A proline at the start of a helix marks this site on the phosphohistidine phosphatase SixA from an unclassified member of the Elusimicrobiota. Glycines and a phenylalanine lie near its nonpolar ring, with charged residues farther out. The binder is a helical miniprotein of 68 residues. All structures and binding effects here are inferred by computation, not observed.

Target: MHQNRQNARHGPDQGYDLVFLRHGHALSTGEAGVLRDCDRPLSERGAAQARKTAIRLKQAGFLPELIIASPFSRAATTADIAAEIFPGARRLGSAALSDGDAAGVLKLLAGAALRPGAGLLLVGHQPLLGFLAGRVMIREAFPLAPAGFVRINTNSDGFAPDPAATLTEFYTPAGNIF

Starting binder: FEELLRYIKDDDVRREAESMYERARGTPAGRRYLKYMYYTYYIDSDGDLSKVDDDDVRMFVRFYERLN

Predicted structure:
């Protein structure tokens, strides 16, 4: 229990710096002329939202070592935009994010070998992302908007519920980017 | 929530969502999930639920099934 308190050696962040980022606004299949949900692209508004959100995270001092994204076009493109802002981050894709597979995401995170205090950016979909953020914080799921995020500091390397986790920011983009 | 059901265009998605609604409304945890779903779509649509994509609805319904 107290090993986290006994690890009081830390900078301004005590543990992992997690961002649960929902992809930006996407066109419907009909609007885009595509047949499959996974091929729905970001709208022009969605891409602008994603860029503004990534810049906001950078300006707030977020520095991810790893970006993990759903393979769905709208999430992958959101992650590509974020990677332009965070070019040093490693990149992974995981269908667990598109499938709503909470256990699969947790298993992937446990296997990622993140350094203590690492930043991590997850890019995916509701309802899974808001649910996972709520689980870590031991509270109700966060109603994430497109290109919205929850940023959490947690000492739990398995991203299990953490009574000591802190909410750094819950961000909801305005309807228009500016 | 029932307003959202009327805007679902795909019959299979609507049927799945209706089934989820009937199961969820009967428990406190289920009602919290319905609120979570409603608020997410209210935000997505800027309050115009007719703009909600059926595939987004399906994602919420199937996640409920995984939880239960």

Each variant is built on the incumbent, the best design so far, and compared with it. Substitutions are always in the binder, and the residues they touch are the target's.

The first variant changes tyrosine 7 to asparagine, tyrosine 36 to phenylalanine, serine 45 to threonine and phenylalanine 60 to tryptophan. Tyr36 hydrogen-bonds to Gln126 and the backbone of Pro127 and Phe131, Phe60 rests on Gln126 and Pro127, and the other two make no lasting contact. This variant is predicted to bind far more strongly, and all four substitutions carry forward. Phe36 still covers Gln126, Pro127, Gly130, Ala141 and Phe142, while Trp60 keeps its predecessor's partners. The largely nonpolar patch may favor a ring without a hydroxyl, though no substitution can be credited alone.

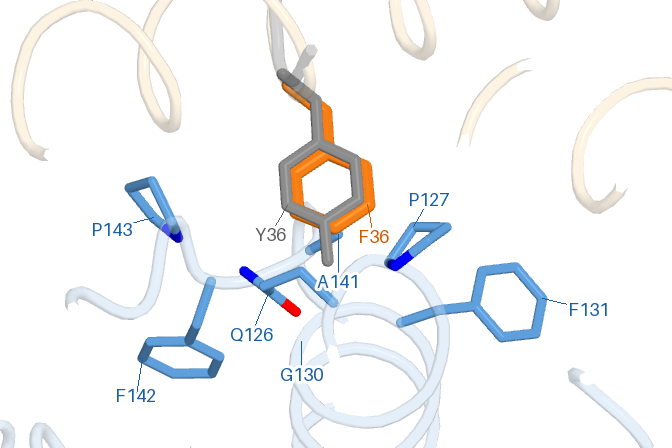
Tyrosine 36 to phenylalanine beside Gln126, Pro127 and Phe131, with the old side chain gray, the new one orange and target residues blue. In every panel, a dashed line is a polar contact in that particular model; a bond that most other predictions lack is treated as absent in the text.

Next come arginine 23 to lysine, tyrosine 42 to arginine and aspartate 46 to glutamate. Arg23 has no steady partner, Tyr42 leans on Ile177, and Asp46 grazes Gly175 to Ile177. The computed call is no real difference, so the incumbent stays. Glu46 reaches the target's Arg45 while Arg42 leaves Ile177, changes that may cancel or matter little.

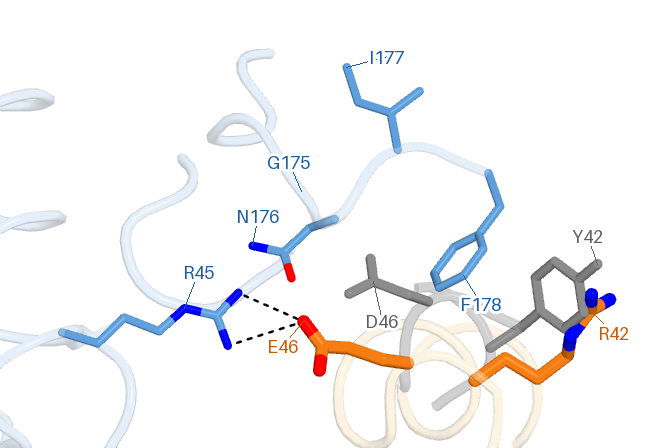
Aspartate 46 to glutamate and tyrosine 42 to arginine, with the target's Arg45 and Ile177.

Another variant takes arginine 32 to tyrosine, tyrosine 42 to methionine, arginine 62 to lysine and phenylalanine 63 to glutamine. Arg32 brushes Glu140, Tyr42 meets Ile177, Arg62 is free, and Phe63 lies against Gly100, Pro127, Leu128 and Phe131. Predicted binding is severely impaired. Tyr32 gains Phe131 and Lys62 pairs with Asp99, but Met42 leaves Ile177 and Gln63 loses Phe131. A polar amide is probably a poor replacement for a ring on this hydrophobic surface.

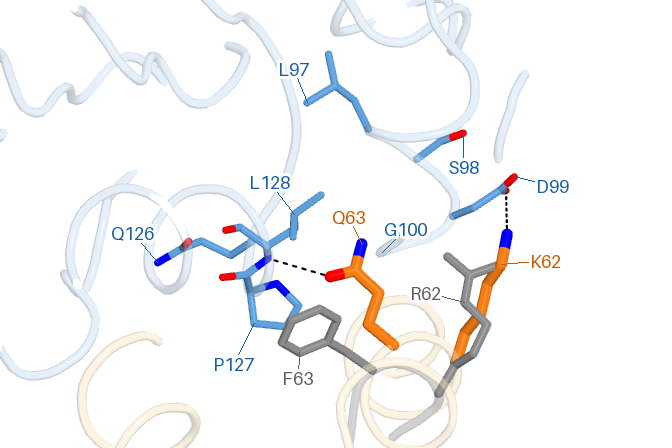
Phenylalanine 63 to glutamine and arginine 62 to lysine, with Asp99, Gly100, Pro127 and Leu128.

Glutamate 16 to alanine and glutamate 18 to glutamine, both away from the target, accompany aspartate 46 to glutamate near Ile177 and tryptophan 60 to tyrosine over Gln126 and Pro127. The result is a far weaker binder in the model. Glu46 touches Ile177 and Tyr60 keeps both partners, so the contacts explain little. The smaller ring may cover them less well.

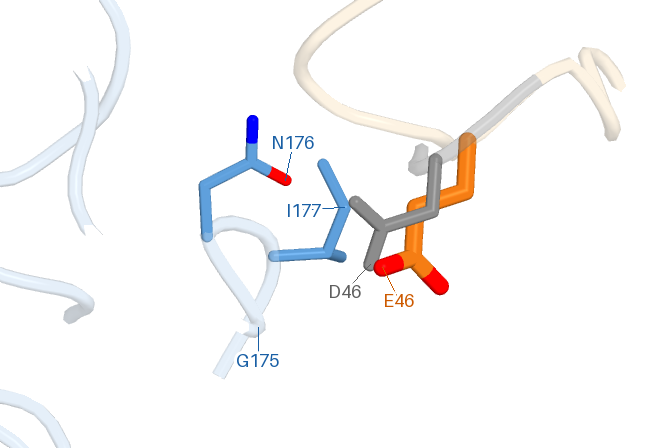
Aspartate 46 to glutamate beside Gly175, Asn176 and Ile177.

Arginine 32 to alanine, tyrosine 39 to alanine and aspartate 46 to glutamate alter residues that skim Glu140, Pro143 and the Ile177 loop, respectively. The predicted call is worse. Ala39 settles on Pro143, Glu46 grazes Ile177, and Ala32 reaches nothing. Losing a positive charge near Glu140 may contribute, as may the binder's Asp53 losing its salt bridge to Arg40.

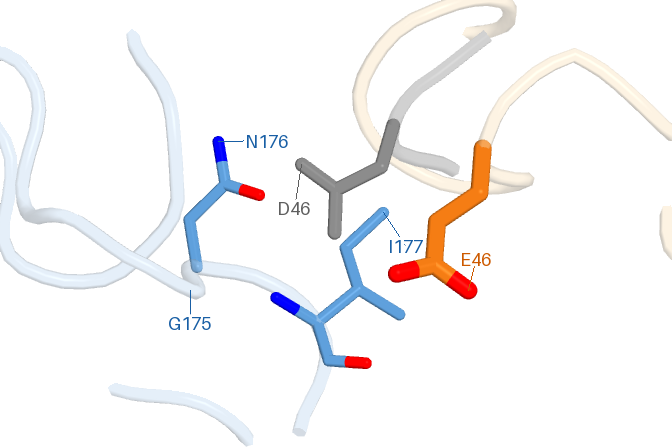
Aspartate 46 to glutamate, with the target's Gly175 to Ile177.

Aspartate 46 to glutamate, at the Ile177 loop, is then paired with aspartate 54 to serine, which has no steady partner. Modelled binding is greatly impaired. Glu46 gains Arg45 and Phe178, but the binder's Ile43 leaves Pro143 and Ala145, and its Phe36 leaves Gly130. Since Glu46 also appears in a neutral variant, Ser54 may share the blame, perhaps by unsettling the fourth helix.

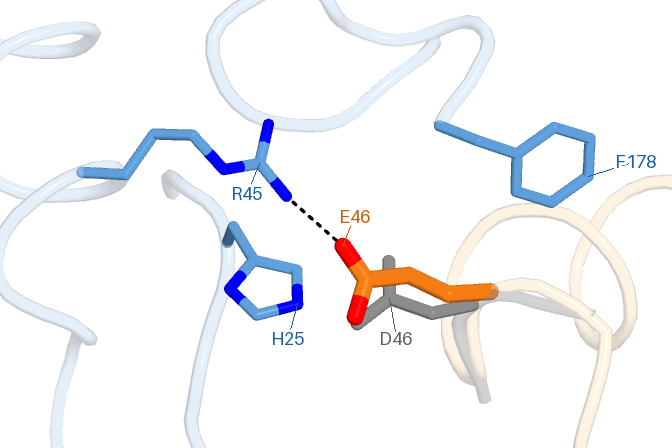
Aspartate 46 to glutamate near the target's His25, Arg45 and Phe178, with the old binder laid onto the new pose.

Arginine 32 to glutamate and phenylalanine 36 to tryptophan join tyrosine 42 to arginine and aspartate 46 to glutamate. Phe36 spans the patch from Gln126 to Phe142, while the others border Glu140 and Ile177. This variant is expected to bind far more weakly. Trp36 touches only Ala141 and Pro143, apparently too bulky for the old seat, and Glu32 faces the like charge of Glu140. These are the likelier causes, as the other two were tolerated together earlier.

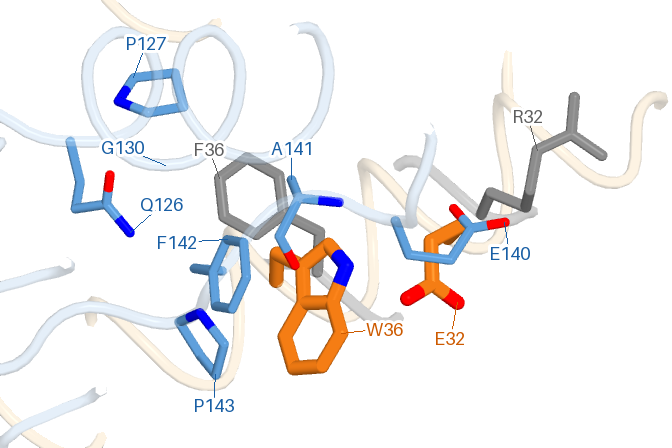
Phenylalanine 36 to tryptophan and arginine 32 to glutamate, with Gln126, Pro127, Glu140 and Pro143.

Tyrosine 41 to phenylalanine, which has no stable partner, comes with tyrosine 42 to arginine, beside Ile177. The computed call is better, and this becomes the incumbent. Neither new residue holds the target, so the contacts leave the gain unexplained. An effect within the binder is possible.

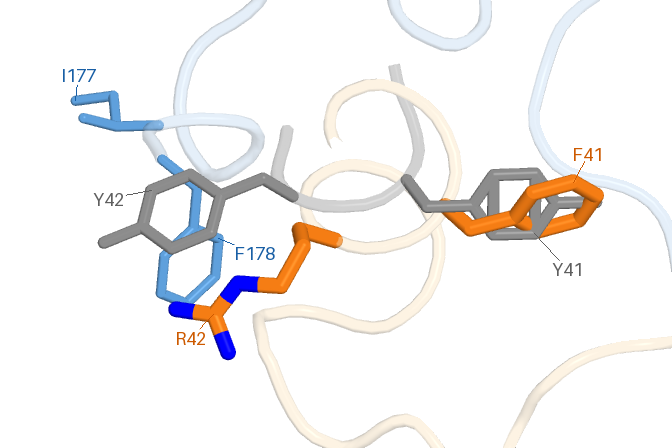
Tyrosine 42 to arginine and tyrosine 41 to phenylalanine near Ile177 and Phe178.

Phenylalanine 1 to methionine, tyrosine 39 to alanine and leucine 49 to phenylalanine replace residues that now lack steady target contacts. Predicted binding is improved, and all three are kept. Ala39 meets Pro143, the binder's Lys35 pairs with Glu140, and its Phe36 regains Gly130 and Phe142. A small residue may let the helix sit closer, although Ala39 also occurred in a losing variant and cannot take sole credit.

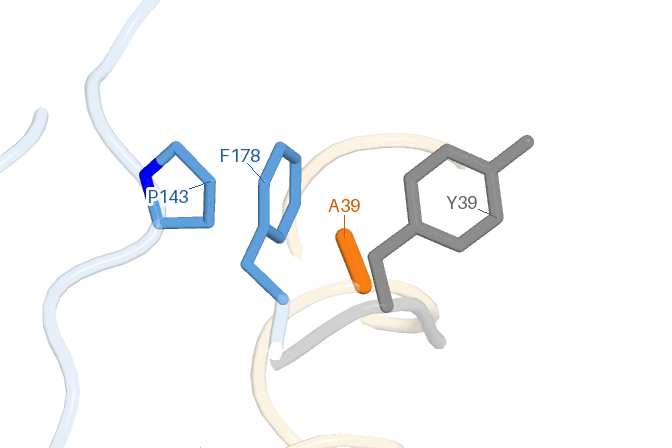
Tyrosine 39 to alanine beside Pro143 and Phe178.

The following substitutions are aspartate 53 to tryptophan, methionine 59 to leucine and arginine 66 to serine. Asp53 pairs with Arg40, Met59 touches His125, and Arg66 contacts Asp101 and the backbone of Asp99. The variant is a weaker binder by prediction. Trp53 lies on Ser28 and Arg40, Leu59 shifts to Pro127, and Ser66 touches nothing. The binder's Asp56 also lets go of Arg40, so the combined loss of polar contacts is a plausible cause.

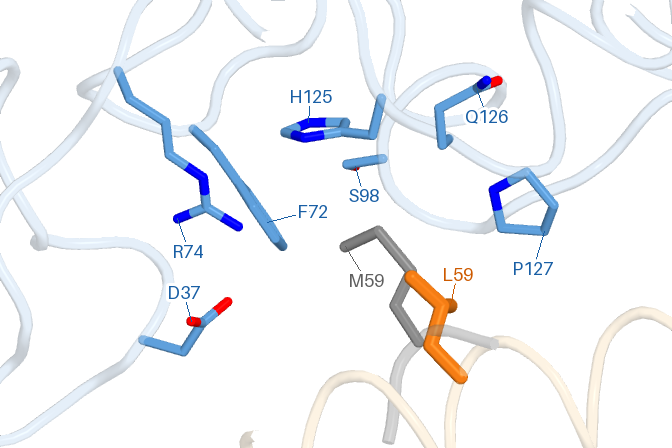
Methionine 59 to leucine, with His125, Gln126 and Pro127.

Aspartate 44 to glutamate lengthens the partner of Arg22, and phenylalanine 63 to tyrosine adds a hydroxyl to the ring beside Leu128 and Phe131. The model's call is worse. Both keep their partners, but the binder's Ile43 loses Ala145 and its Leu67 loses Phe131. Either larger side chain may be nudging its neighbors away.

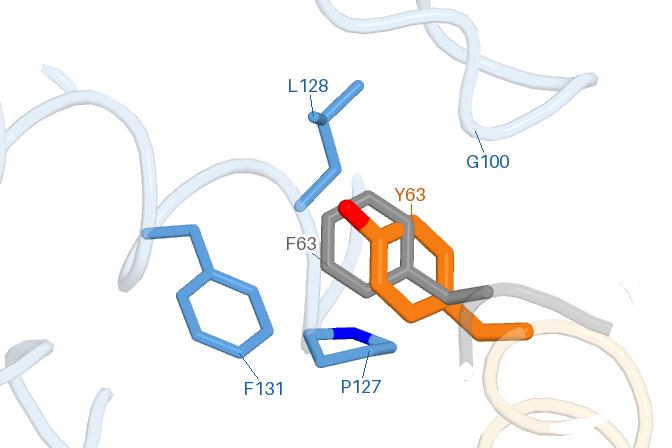
Phenylalanine 63 to tyrosine among Gly100, Pro127, Leu128 and Phe131.

Aspartate 44 to serine and leucine 67 to methionine alter the partners of Arg22 and Phe131. Computed binding is essentially preserved, and the incumbent stands. Ser44 hydrogen-bonds to Arg22 and Met67 still meets Phe131. A short polar group can apparently stand in for the salt bridge.

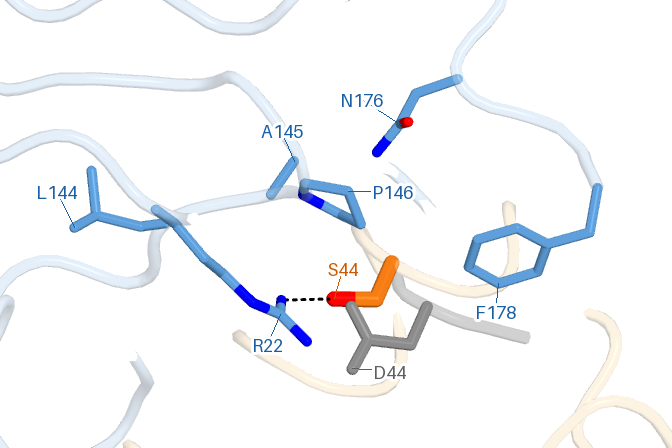
Aspartate 44 to serine beside Arg22, Ala145 and Pro146.

One variant combines alanine 39 to tryptophan, methionine 59 to glutamine, tryptophan 60 to phenylalanine and leucine 67 to tryptophan. The old residues touch, in order, Pro143, His125, the Gln126 and Pro127 pair, and Phe131. It is predicted to be a much weaker binder. Gln59 leaves His125, while the other three keep their partners and Trp67 adds Ala102. Crowding at 39 or 67 and a smaller ring at 60 are all possible causes.

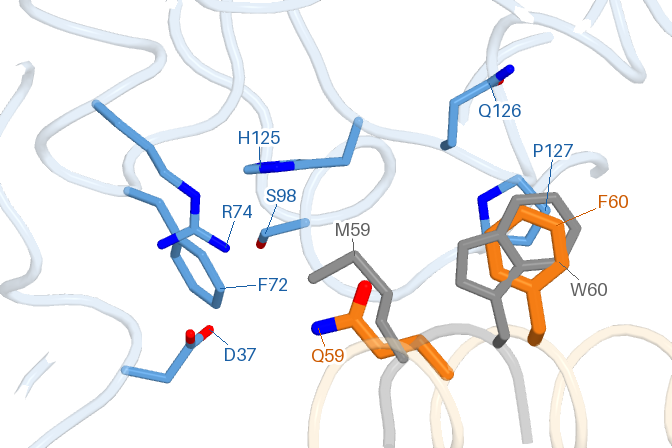
Methionine 59 to glutamine and tryptophan 60 to phenylalanine, with His125, Gln126 and Pro127.

Tyrosine 33 to phenylalanine, aspartate 53 to asparagine and methionine 59 to arginine affect a faint contact with Pro127, a salt bridge with Arg40 and packing against His125. The predicted call is about even, and none is kept. Phe33 loses contact and Asn53 only skims Ser28 and Arg40. Arg59 retains His125 and gains Asp37 and the Gln126 backbone, but nearby Arg40 and Arg74 may repel it enough to offset this.

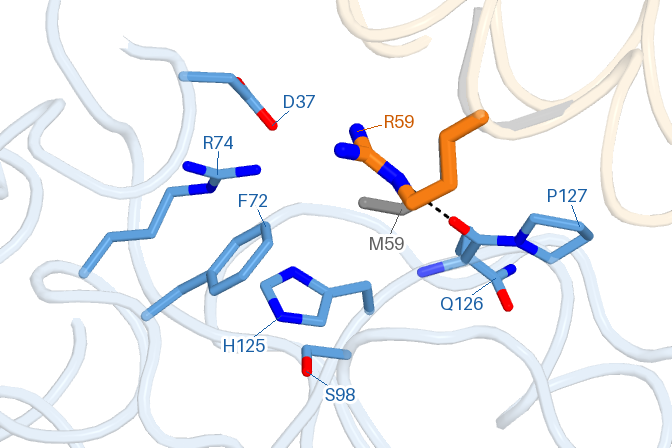
Methionine 59 to arginine among Asp37, Arg74, His125 and Gln126.

Lysine 35 to valine, isoleucine 43 to valine and aspartate 44 to leucine replace the partners of Glu140, of Pro143 and Ala145, and of Arg22. Modelled binding is sharply impaired. Val35 touches nothing, Val43 keeps only Ala145, and Leu44 lies on Pro146. Unlike serine, leucine offers Arg22 no hydrogen bond, which probably compounds the other losses.

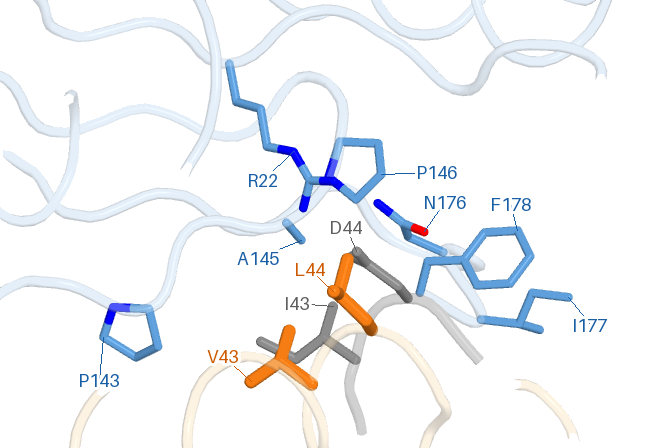
Isoleucine 43 to valine and aspartate 44 to leucine, with Arg22, Pro143, Ala145 and Pro146.

Phenylalanine 36 to isoleucine and tryptophan 60 to isoleucine come with alanine 39 to phenylalanine and aspartate 55 to asparagine. Both original rings cover Gln126 and Pro127, Ala39 meets Pro143, and Asp55 adjoins the like-charged Asp37. This variant is expected to be a far weaker binder. Ile36 merely grazes Ala141 and Pro143, Ile60 keeps only Pro127, and Phe39 loses contact. The lost packing likely outweighs any relief that Asn55 brings beside Asp37.

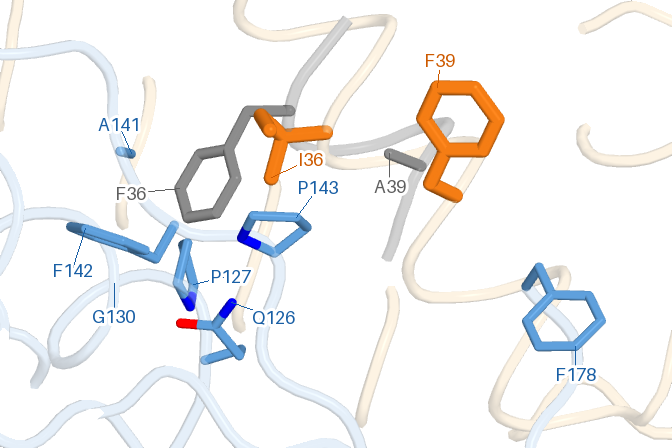
Phenylalanine 36 to isoleucine and alanine 39 to phenylalanine, with Gln126, Pro127, Ala141 and Pro143.

Aspartate 55 to lysine reverses the charge beside Asp37, while phenylalanine 63 to asparagine and leucine 67 to threonine replace two partners of Phe131. The computed call is far worse. The model cannot place this binder reliably, so its contacts are unknown. Stripping the hydrophobic face of the fourth helix is a reasonable suspect.

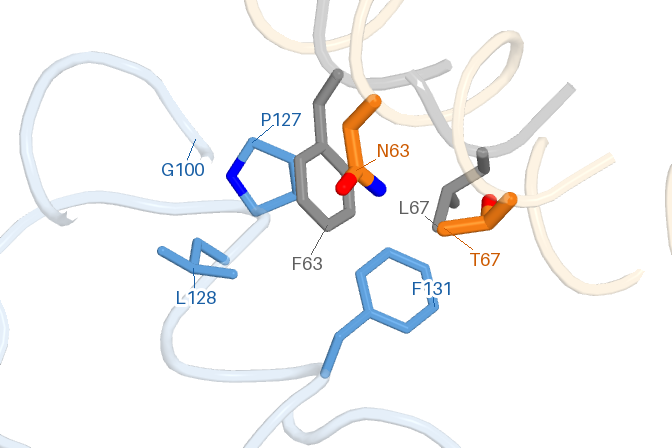
Phenylalanine 63 to asparagine and leucine 67 to threonine, with Gly100, Pro127, Leu128 and Phe131.

The best design carries Met1, Asn7, Phe36, Ala39, Phe41, Arg42, Thr45, Phe49 and Trp60. It has a confidently modelled interface and is predicted to bind far better than the start.

Final binder: MEELLRNIKDDDVRREAESMYERARGTPAGRRYLKFMYATFRIDTDGDFSKVDDDDVRMWVRFYERLN

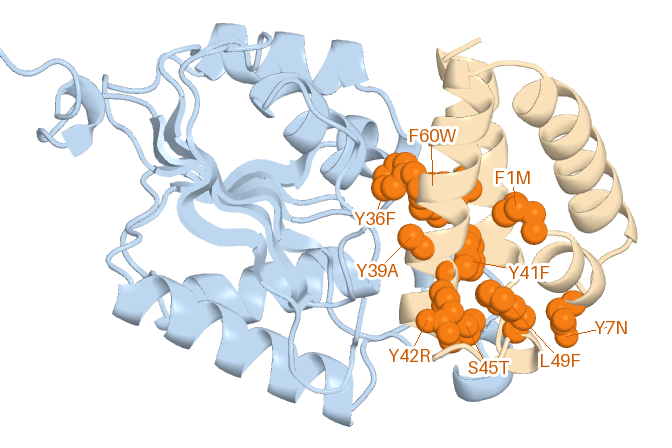
The whole final complex, with the target pale blue, the binder pale orange and side chains that differ from the start as orange spheres.

The predictions favor three binder rings around the target's Pro127: phenylalanine at 36, tryptophan at 60 and phenylalanine at 63. Around them, they favor alanine at 39 and isoleucine at 43 against Pro143, and leucine or methionine at 67 against Phe131. Among polar contacts, they favor aspartate or serine at 44 for Arg22, lysine at 35 for Glu140, aspartate at 56 for Arg40 and arginine at 66 near Asp99 and Asp101. Though always changed in company, polar residues at 63, tryptophan or isoleucine at 36, smaller side chains at 60, leucine at 44 and replacements for arginine at 32 all go with weaker predicted binding and are best avoided.